Researcher: This site asks a binder to cover nonpolar side chains while satisfying the glutamates and exposed backbone groups around them. It spans helices and loops of a thioredoxin family protein from Halorussus, and the binder is a nanobody, numbered sequentially rather than by an antibody scheme.

The target is: MDDEDLDAVRERKKRALVQEQGLGAPPSPVYVDGSQSFDRTVTAHDVVLVHYYADGGAGQRLHPVVESVARETFAAVAKVNVVHHQKLALKRGVEATPTFEVYADGECQERVRGQVEKEELVELVGEYTAF

The starting nanobody is: EVQVVESGGGLVQPGGSLRLSCAASGFTEPFSSYAVGWYRQAPGNQHERVAIIRRSGRTDYPDSVKGRFTISRDNAKNTGYLQMNSLKSEDTAVYYCAAQFGAYRSGLYWGQGTQVTVSS

Modelled complex:
């Protein structure tokens, strides 16, 4: 008989509760590969932070920031290269980079244009992250 | 370390009321900066969030409890509450309180749960 203690059992139960709430978002950004990939990504997770970027653009410092958000928070992070996905960016009304959107339950709830601090992104997704 | 502890569960007849408390301690940030939520799990079912109150004060409820359950908080007492009215047998479950600072994975704290049984 396994002599595992009650605290270990309770901790496993707590982790299962977190997973059942859909809080197992990937710990690194997902790169969107077109409109179908975009739609699947924003509907697959409770909260998605979308980062629209251009290679070599003004928001280059934000790449490690959004990687940190993906690693440290319950929000999924999706990245859209607007040069490679111009029709998608146009459809979403993205006129400049960097631009961020917060999706909750498949619907866009927030949009922020321009450079932002990590703490602002975390606060925005935290209003929609339910645990 | 932040901890949350539920209390107030018990046996109640259909149509009755219970008030659950979620006592929180050990913060590195003020309690008012946390979102507080209540979840439940009945045997054989998945967990269901039944209420959340965010740092902004905004609340959300699923249709299954809307109008019957009310979440509130007293930041001075570091305590969240779930008022459950018009209880039904299908509300029978273990109820869990959770507190979360921002969106951080490391900022989520769950209690051990309190049993609520609605039975004649």
């Amino acid at each position: 008989m396994d002599d595992e203690d009650l605290d270990a059992v309770r901790e496993r139960k707590k982790r299962a509760l977190v997973q059942e709430q859909g809080l197992g978002a990937p710990p690194s950004p997902v790169y969107v590969d077109g409109s179908q990939s975009f739609d699947r990504t924003v509907t697959a997770h409770d909260v998605v932070l979308v980062h629209y970027y251009a290679d070599g653009g003004a928001g280059q410092r934000l790449h490690p920031v959004v990687e940190s958000v993906a690693r440290e928070t319950f929000a999924a992070v999706a990245k859209v290269n607007v040069v490679h996905h111009q029709k998608l960016a146009l459809k979403r009304g993205v006129e400049a980079t960097p631009t961020f959107e917060v999706y909750a339950d498949g619907e866009c709830q927030e949009r922020v244009r321009g450079q932002v601090e990590k703490e602002e992104l975390v606060e925005l997704v935290g209003e929609y992250t339910a645990f | 370390e932040v901890q949350v502890v539920e209390s107030g569960g018990g046996l109640v007849q259909p149509g009755g009321s219970l008030r659950l408390s979620c006592a929180a301690s050990g913060f590195t940030e003020p309690f008012s900066s946390y979102a507080v939520g209540w979840y439940r799990q009945a045997p054989g079912n998945q967990h269901e969030r039944v209420a959340i109150i965010r740092r902004s004060g905004r609340t959300d409820y699923p249709d299954s409890v809307k109008g019957r359950f009310t979440i509130s908080r007293d930041n001075a007492k570091n305590t969240g509450y779930l008022q459950m009215n018009s209880l039904k047998s299908e509300d029978t479950a273990v109820y869990y309180c959770a507190a979360q600072f921002g969106a951080y994975r490391s900022g989520l704290y769950w209690g051990q749960g309190t049993q609520v049984t609605v039975s004649s």

Modeller: All structures and binding effects here are model predictions, so experiments might show otherwise. Each step is compared with the working design, meaning the best one so far.

Researcher: Does Y104F, in CDR3, reduce the binder's affinity for the target?

Modeller: No, predicted affinity seems steady, and the working design keeps tyrosine. Y104 rests against target E72, T73 and V122. Phenylalanine retains the ring without the hydroxyl, which suggests the hydroxyl adds little, although the variant cannot be placed reliably on the target.

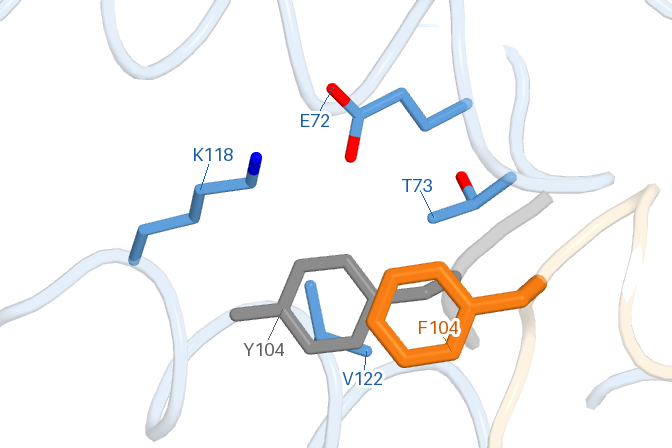
Y104F beside target E72, T73, K118 and V122, with the old side chain gray, the new one orange and target residues blue. These views use one predicted model apiece and draw its polar contacts as dashes; the text counts only contacts that most of the models share.

Researcher: Compare Y104V with the working design: which binds more tightly?

Modeller: The working design is predicted to. Valine is nonpolar but short and branched, so it probably cannot span target E72, T73 and V122 as a ring does. Its own contacts are uncertain.

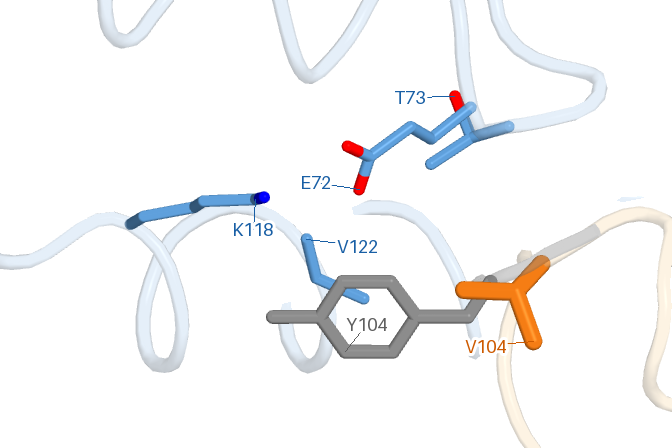
Y104V beside target E72, T73, K118 and V122.

Researcher: How would you rate Y104N as a change to binding?

Modeller: Most likely harmful, by the prediction, so it is dropped. No dependable pose emerges, but a small polar amide is plausibly a poor replacement for a ring lying against target T73 and V122.

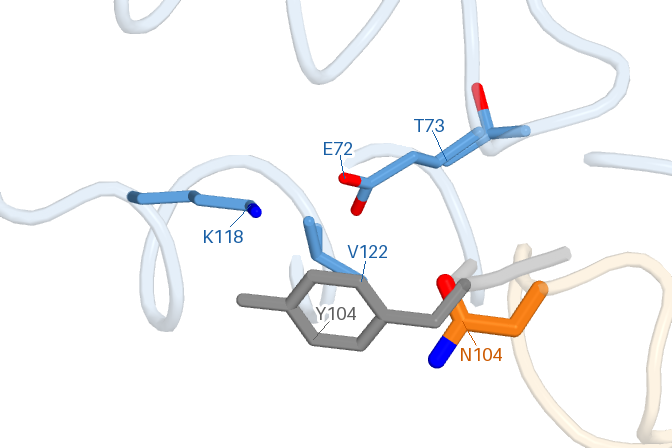
Y104N near target E72, T73, K118 and V122.

Researcher: Does I52W, in CDR2, disrupt association with the target?

Modeller: No, modelled association is essentially unaffected, and I52 stays. Both side chains touch A130 and F131 at the target's C-terminus. With tryptophan, binder L108 gains a backbone hydrogen bond to target K14, and binder W110 meets target K13, yet these additions bring no clear benefit.

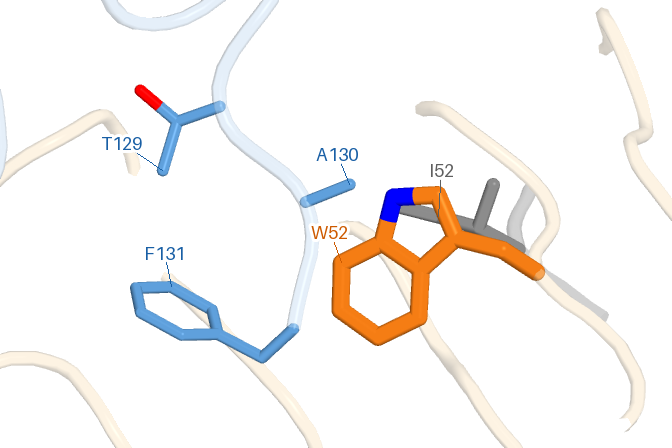
I52W beside target T129, A130 and F131.

Researcher: Would you expect Y104G to loosen the binder's hold?

Modeller: Yes, the computed hold loosens, so tyrosine remains. Glycine removes the side chain that covers target E72, T73 and V122 and makes the loop more flexible. Either could be responsible, and the pose is too uncertain to say which.

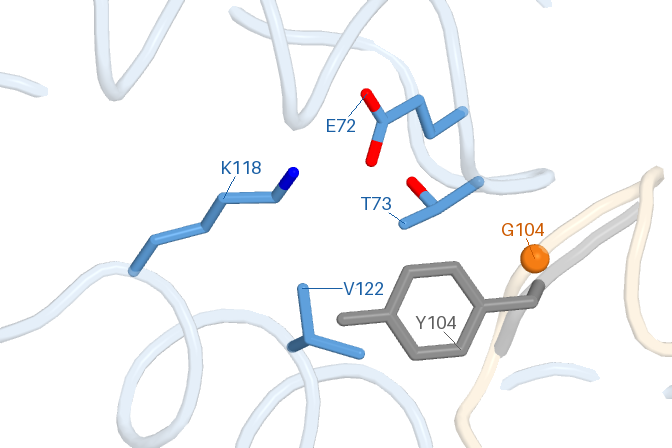
Y104G with target E72, T73, K118 and V122.

Researcher: Does A103F, next door in CDR3, reduce affinity?

Modeller: No, predicted affinity seems about level, and the working design is unchanged. A103 sits against target T73 and V125, and its backbone hydrogen bonds to that of target F74. The variant lacks a trustworthy pose, so how it accommodates the large ring is unexplained.

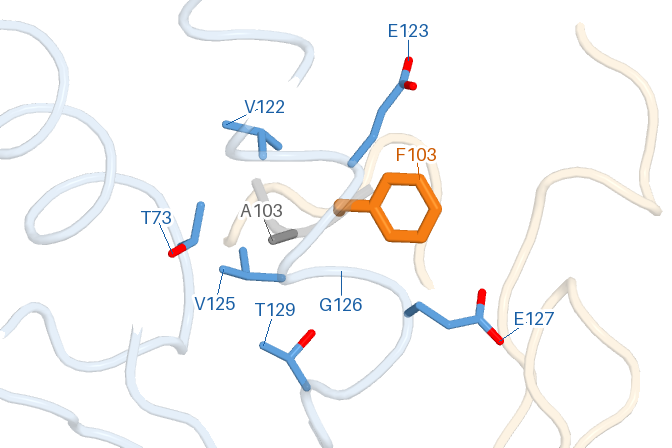
A103F among target T73, V122, V125, G126 and T129.

Researcher: Which binds more tightly, the A103G variant or the working design?

Modeller: The variant does in the prediction, and it becomes the working design. Glycine only grazes target E72, T73, V122 and G126, without alanine's bond to target F74. Binder R54 gains a hydrogen bond to the backbone of target G126. Meanwhile binder Y104 leaves target E72, and binder R105 loses its bonds to the backbone of target A70 and R71. The loop may settle differently, but these contacts do not readily explain the gain.

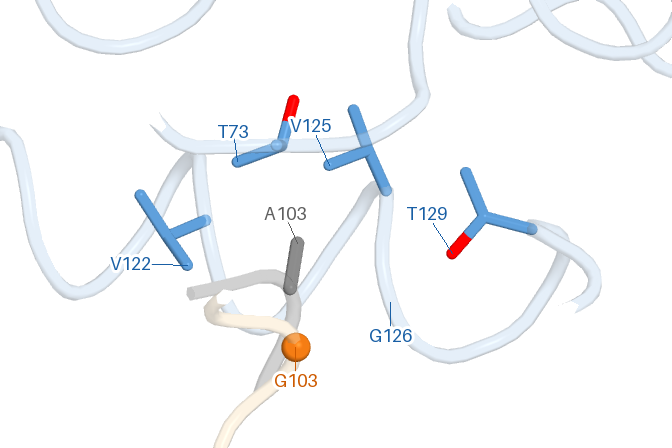
A103G among target T73, V122, V125, G126 and T129.

Researcher: How do you rate L108V, further along CDR3?

Modeller: Most likely beneficial to predicted binding, and it is carried forward. Leucine touches target K14 and F131, whereas the shorter valine touches only F131. Binder Y39 also stops resting on that ring, and binder R58 loses a hydrogen bond to the backbone of target E127. Valine may suit the local backbone shape, since lost contacts alone do not account for an improvement.

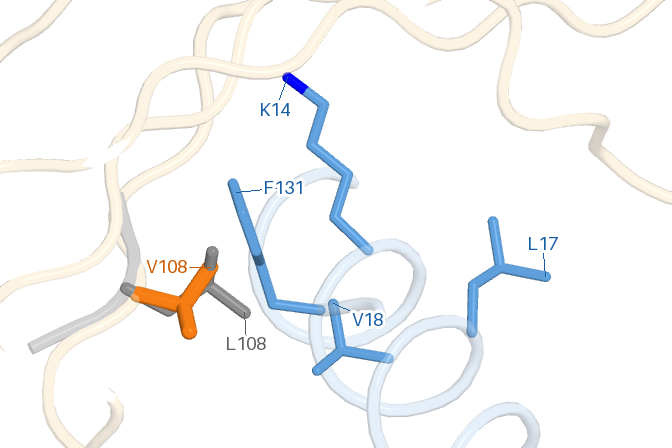
L108V near target K14, L17, V18 and F131.

Researcher: Does G102Y, also in CDR3, disrupt association?

Modeller: Yes, modelled association is badly disrupted, so glycine stays. G102 skims target V122 and E123, while tyrosine presses against V122. Binder Y39 regains target F131, and binder R55 and R58 bond to the backbone of target E123 and E127, respectively. However, binder R54 loses its bonds to the backbone of target G126 and Y128. Fitting the ring into this design may dislodge that arginine.

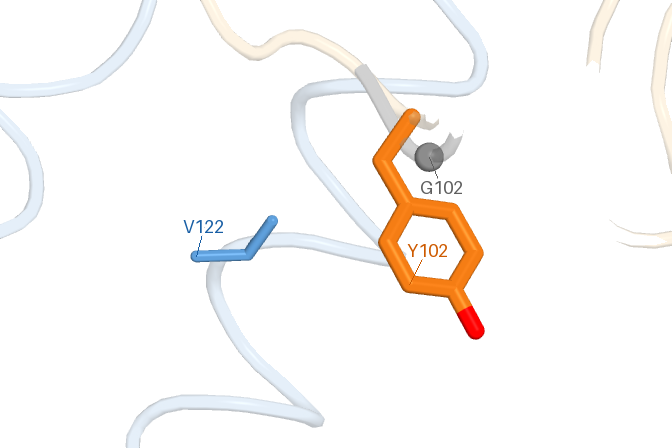
G102Y beside target V122.

Researcher: Would you expect the reversal G103A to loosen the hold?

Modeller: Yes, it is predicted to loosen greatly, and G103 is retained. Glycine lies lightly against target E72, T73, V122 and G126, and the alanine variant has no reliable placement. A methyl group might crowd this arrangement, but it fits in the starting design, so its cost probably depends on the surrounding binder residues.

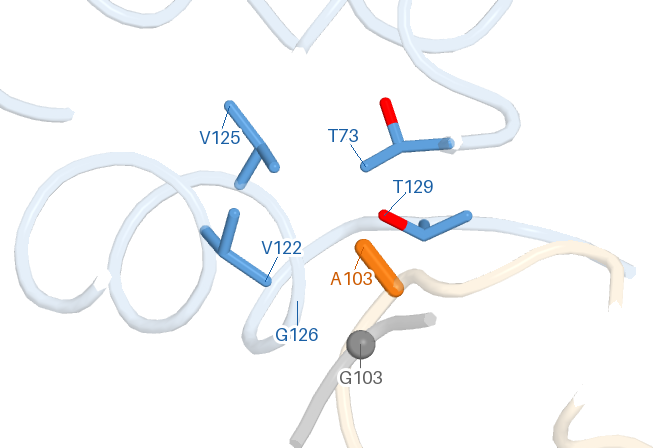
G103A among target T73, V122, V125, G126 and T129.

Researcher: Does R58Y, in CDR2, reduce affinity?

Modeller: Yes, computed affinity seems to fall sharply, so arginine is kept. R58 forms a salt bridge with target E127 and leans on target Y128. Neutral tyrosine cannot replace that charge pairing, which is a plausible cause, though where the variant sits is unclear.

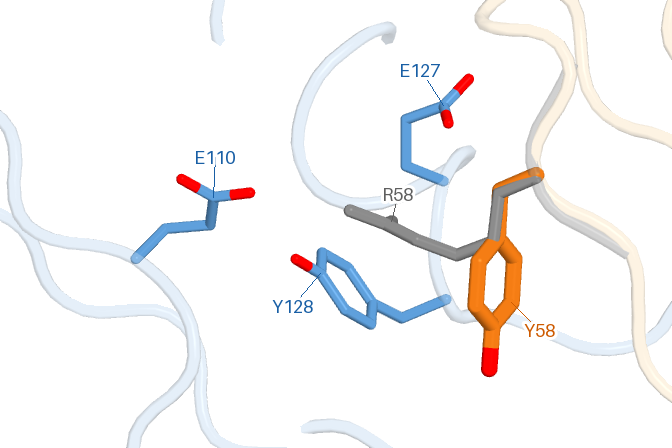
R58Y laid onto the earlier design's pose, with target E110, E127 and Y128.

Researcher: Compare Q100Y, in CDR3, with the working design: which binds more tightly?

Modeller: The working design, by a wide predicted margin. Q100 lies against target F131. Tyrosine keeps that contact, reaches target F74 and hydrogen bonds to target T129. Binder Y39 gains contact with target F131 as binder A35 loses it, and the salt bridge from binder R58 to target E127 breaks. The new local contacts may come at the expense of the wider fit.

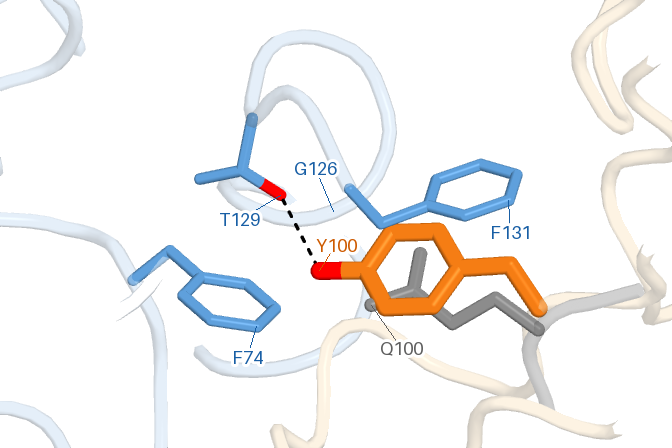
Q100Y with target F74, G126, T129 and F131.

Researcher: And how would you rate Q100G?

Modeller: Most likely very harmful to modelled binding, so Q100 stays. Glycine hardly reaches target F131. Binder Y39 trades a hydrogen bond to that residue's backbone for packing, binder R55 leaves target E123, and binder R58 exchanges its salt bridge with target E127 for a bond to the backbone. Position 100 seems to need a side chain to cover target F131 and support the neighboring contacts.

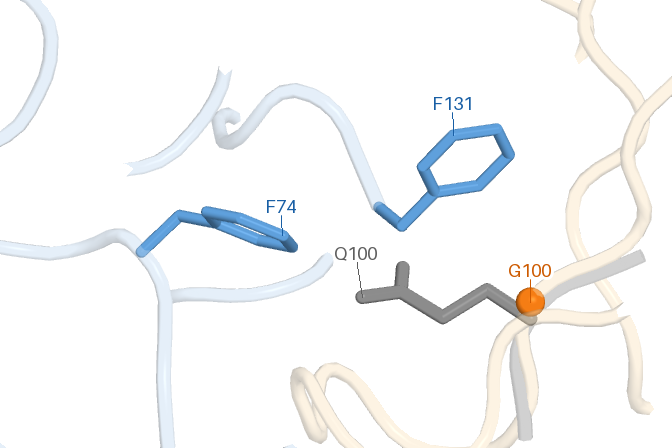
Q100G beside target F74 and F131.

Researcher: Do R54Y in CDR2 and Q100F, G102Y and G103A in CDR3, made together, disrupt association?

Modeller: No, predicted association is strongly promoted, and all four enter the working design. Binder R54 bonds to the target backbone from G126 through T129 and touches target E127 and Y128. Y54 keeps the T129 bond and the E127 contact, and adds packing against target F131, which binder F100 also meets in place of glutamine. Binder Y102 makes fuller contact with target V122 and E123 than glycine does. Binder A103 again rests on target T73 and V125 and pairs its backbone with that of target F74.

Elsewhere, target F131 gains packing from binder Y39 and a bond to its backbone from binder R49, while losing binder A98 and V108. Binder R58 swaps its salt bridge with target E127 for a bond to the backbone.

Researcher: How does that square with G102Y and G103A on their own?

Modeller: Each is strongly unfavorable alone, so context matters. Perhaps replacing binder R54 removes a reliance on the hydrogen bonds that Y102 disturbs, while the new rings suit the aromatic target F131. No single substitution can take the credit.

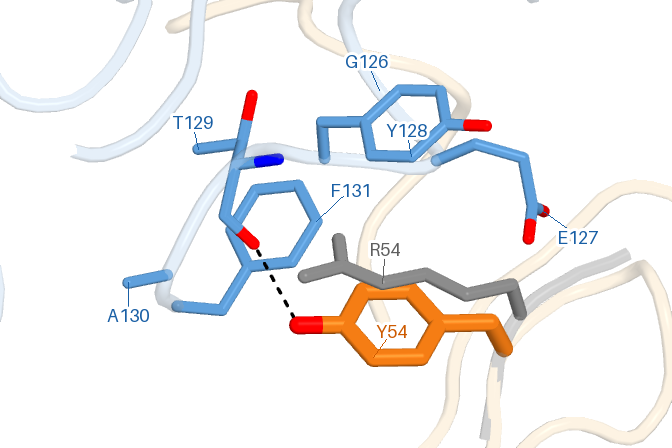
R54Y beside the target stretch from G126 to F131.

Researcher: Would you expect Y104I to loosen the hold?

Modeller: Yes, the computed hold loosens greatly, and Y104 stays. Isoleucine keeps the contact with target V122 but gives up target E72 and T73. As with valine, being nonpolar appears insufficient, and a broad, flat ring probably bridges these residues better.

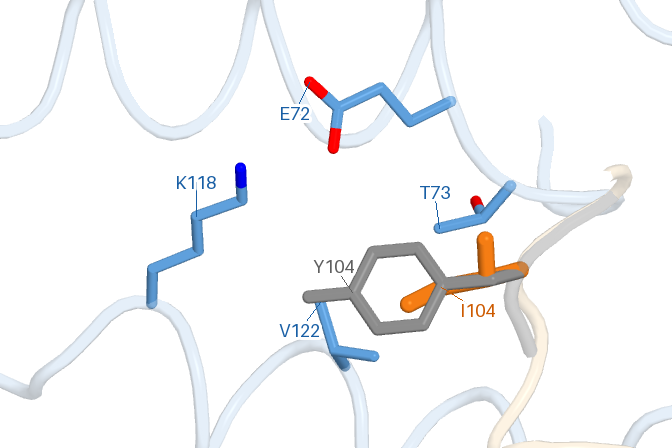
Y104I near target E72, T73, K118 and V122.

Researcher: Does combining R55G in CDR2 with Y102F, Y104K and R105K in CDR3 reduce affinity?

Modeller: Yes, predicted affinity seems to drop steeply, and the set is discarded. In the working design, R55 forms salt bridges with target E123 and E127, and the two tyrosines share target V122. Binder R105 lies along target E72, T73 and F74 and bonds to the backbone of target A25, E72 and T73. The variant has no credible pose. Losing the charge at 55, the ring at 104 or arginine's spread of hydrogen bond donors at 105 could each matter, but the four effects cannot be separated.

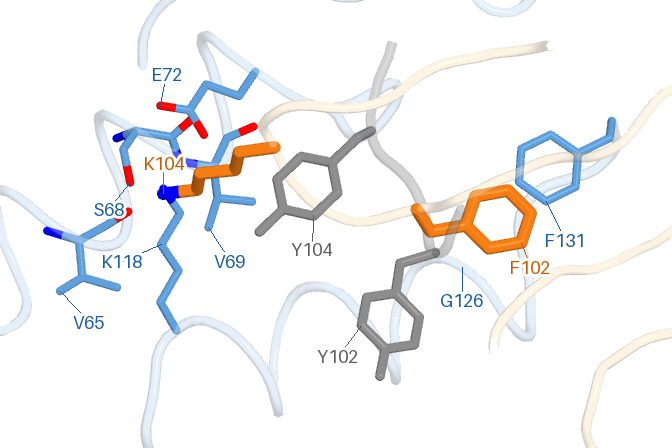
Y102F and Y104K laid onto the earlier design's pose, with target residues including V69, E72, K118 and G126.

Researcher: Which binds more tightly, the working design or a variant with S56Y, R58L, Y102F and V108Q?

Modeller: The working design is predicted to, by far. In CDR2, S56 hydrogen bonds to target E127 through both backbone and side chain, and R58 bonds to that glutamate's backbone. Y56 merely brushes target E123 and E127, and L58 makes no lasting contact. In CDR3, F102 still meets target V122 and E123, and Q108 touches target F74 as valine does. The lost bonds to E127 are the likeliest cause, though no substitution is isolated.

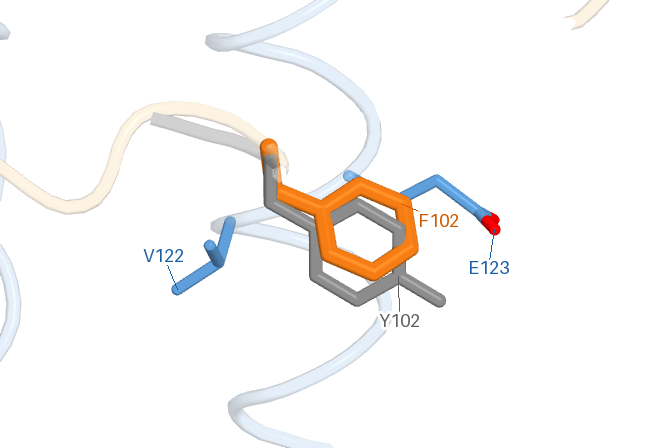
Y102F beside target V122 and E123.

Researcher: How would you rate A103N?

Modeller: Most likely very harmful to predicted binding, so alanine stays. Asparagine preserves alanine's contacts with target T73 and V125 and its backbone bond to target F74. It adds packing against target F74, G126 and T129, plus a hydrogen bond to T129. Those contacts do not explain the loss. Burying a polar amide may cost more than it returns, since size alone fits poorly with phenylalanine's neutral result in the starting design.

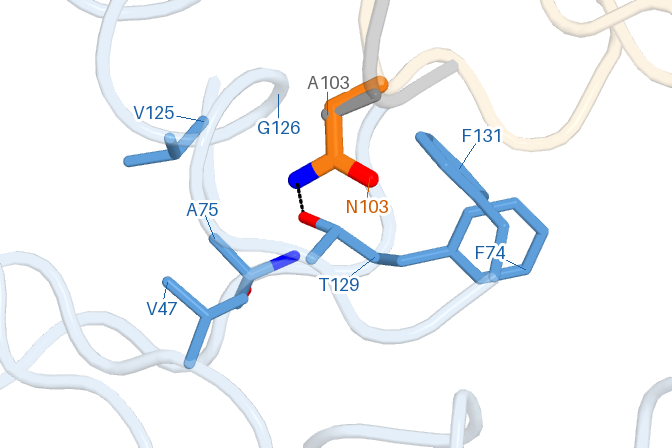
A103N among target F74, A75, V125, G126 and T129.

Researcher: Which design comes out best overall?

Modeller: The one carrying R54Y, Q100F, G102Y and L108V, with position 103 back at alanine. It is predicted to bind far better than the start, and its interface is modelled with confidence.

Its sequence is: EVQVVESGGGLVQPGGSLRLSCAASGFTEPFSSYAVGWYRQAPGNQHERVAIIYRSGRTDYPDSVKGRFTISRDNAKNTGYLQMNSLKSEDTAVYYCAAFFYAYRSGVYWGQGTQVTVSS

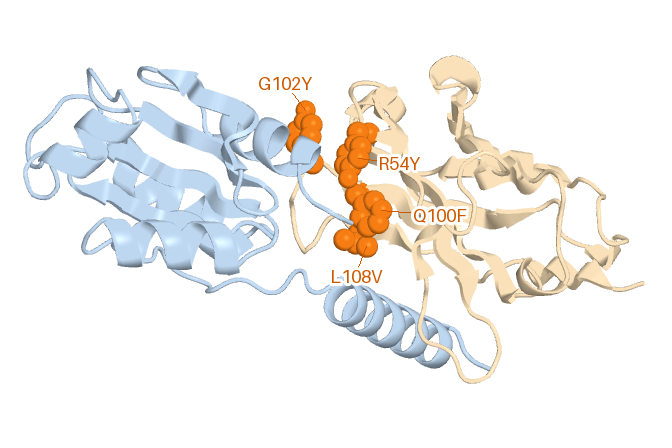
The whole final complex, with the target pale blue, the binder pale orange and side chains that differ from the start as orange spheres.

Researcher: What does this target want from a binder?

Modeller: The predictions favor a nonpolar, aromatic surround for target F131, supplied by binder A35, Y39, I52, Y54 and F100, with Y39 and R49 bonding to its backbone. Facing target E123 and E127, they favor positive charge and hydrogen bond donors, as in binder R55, S56 and R58. Framework H47 also meets target L17 and E20, though no step tests it.

In CDR3, they favor an aromatic ring at 104 across target E72, T73 and V122, and valine over leucine at 108. The best design also keeps binder R105 bonded to the target's loop backbone. Position 103 does best when small, with glycine favored in the earlier setting and alanine working alongside Y54, F100 and Y102. Those four residues are best treated as a set.

The predictions argue against nonaromatic residues at 104, asparagine at 103, glycine or a lone change to tyrosine at 100, and stripping CDR2 of its partners for the target's glutamates. They favor side chains that fit together across the loops, since a residue can gain contacts of its own while the design as a whole gets worse.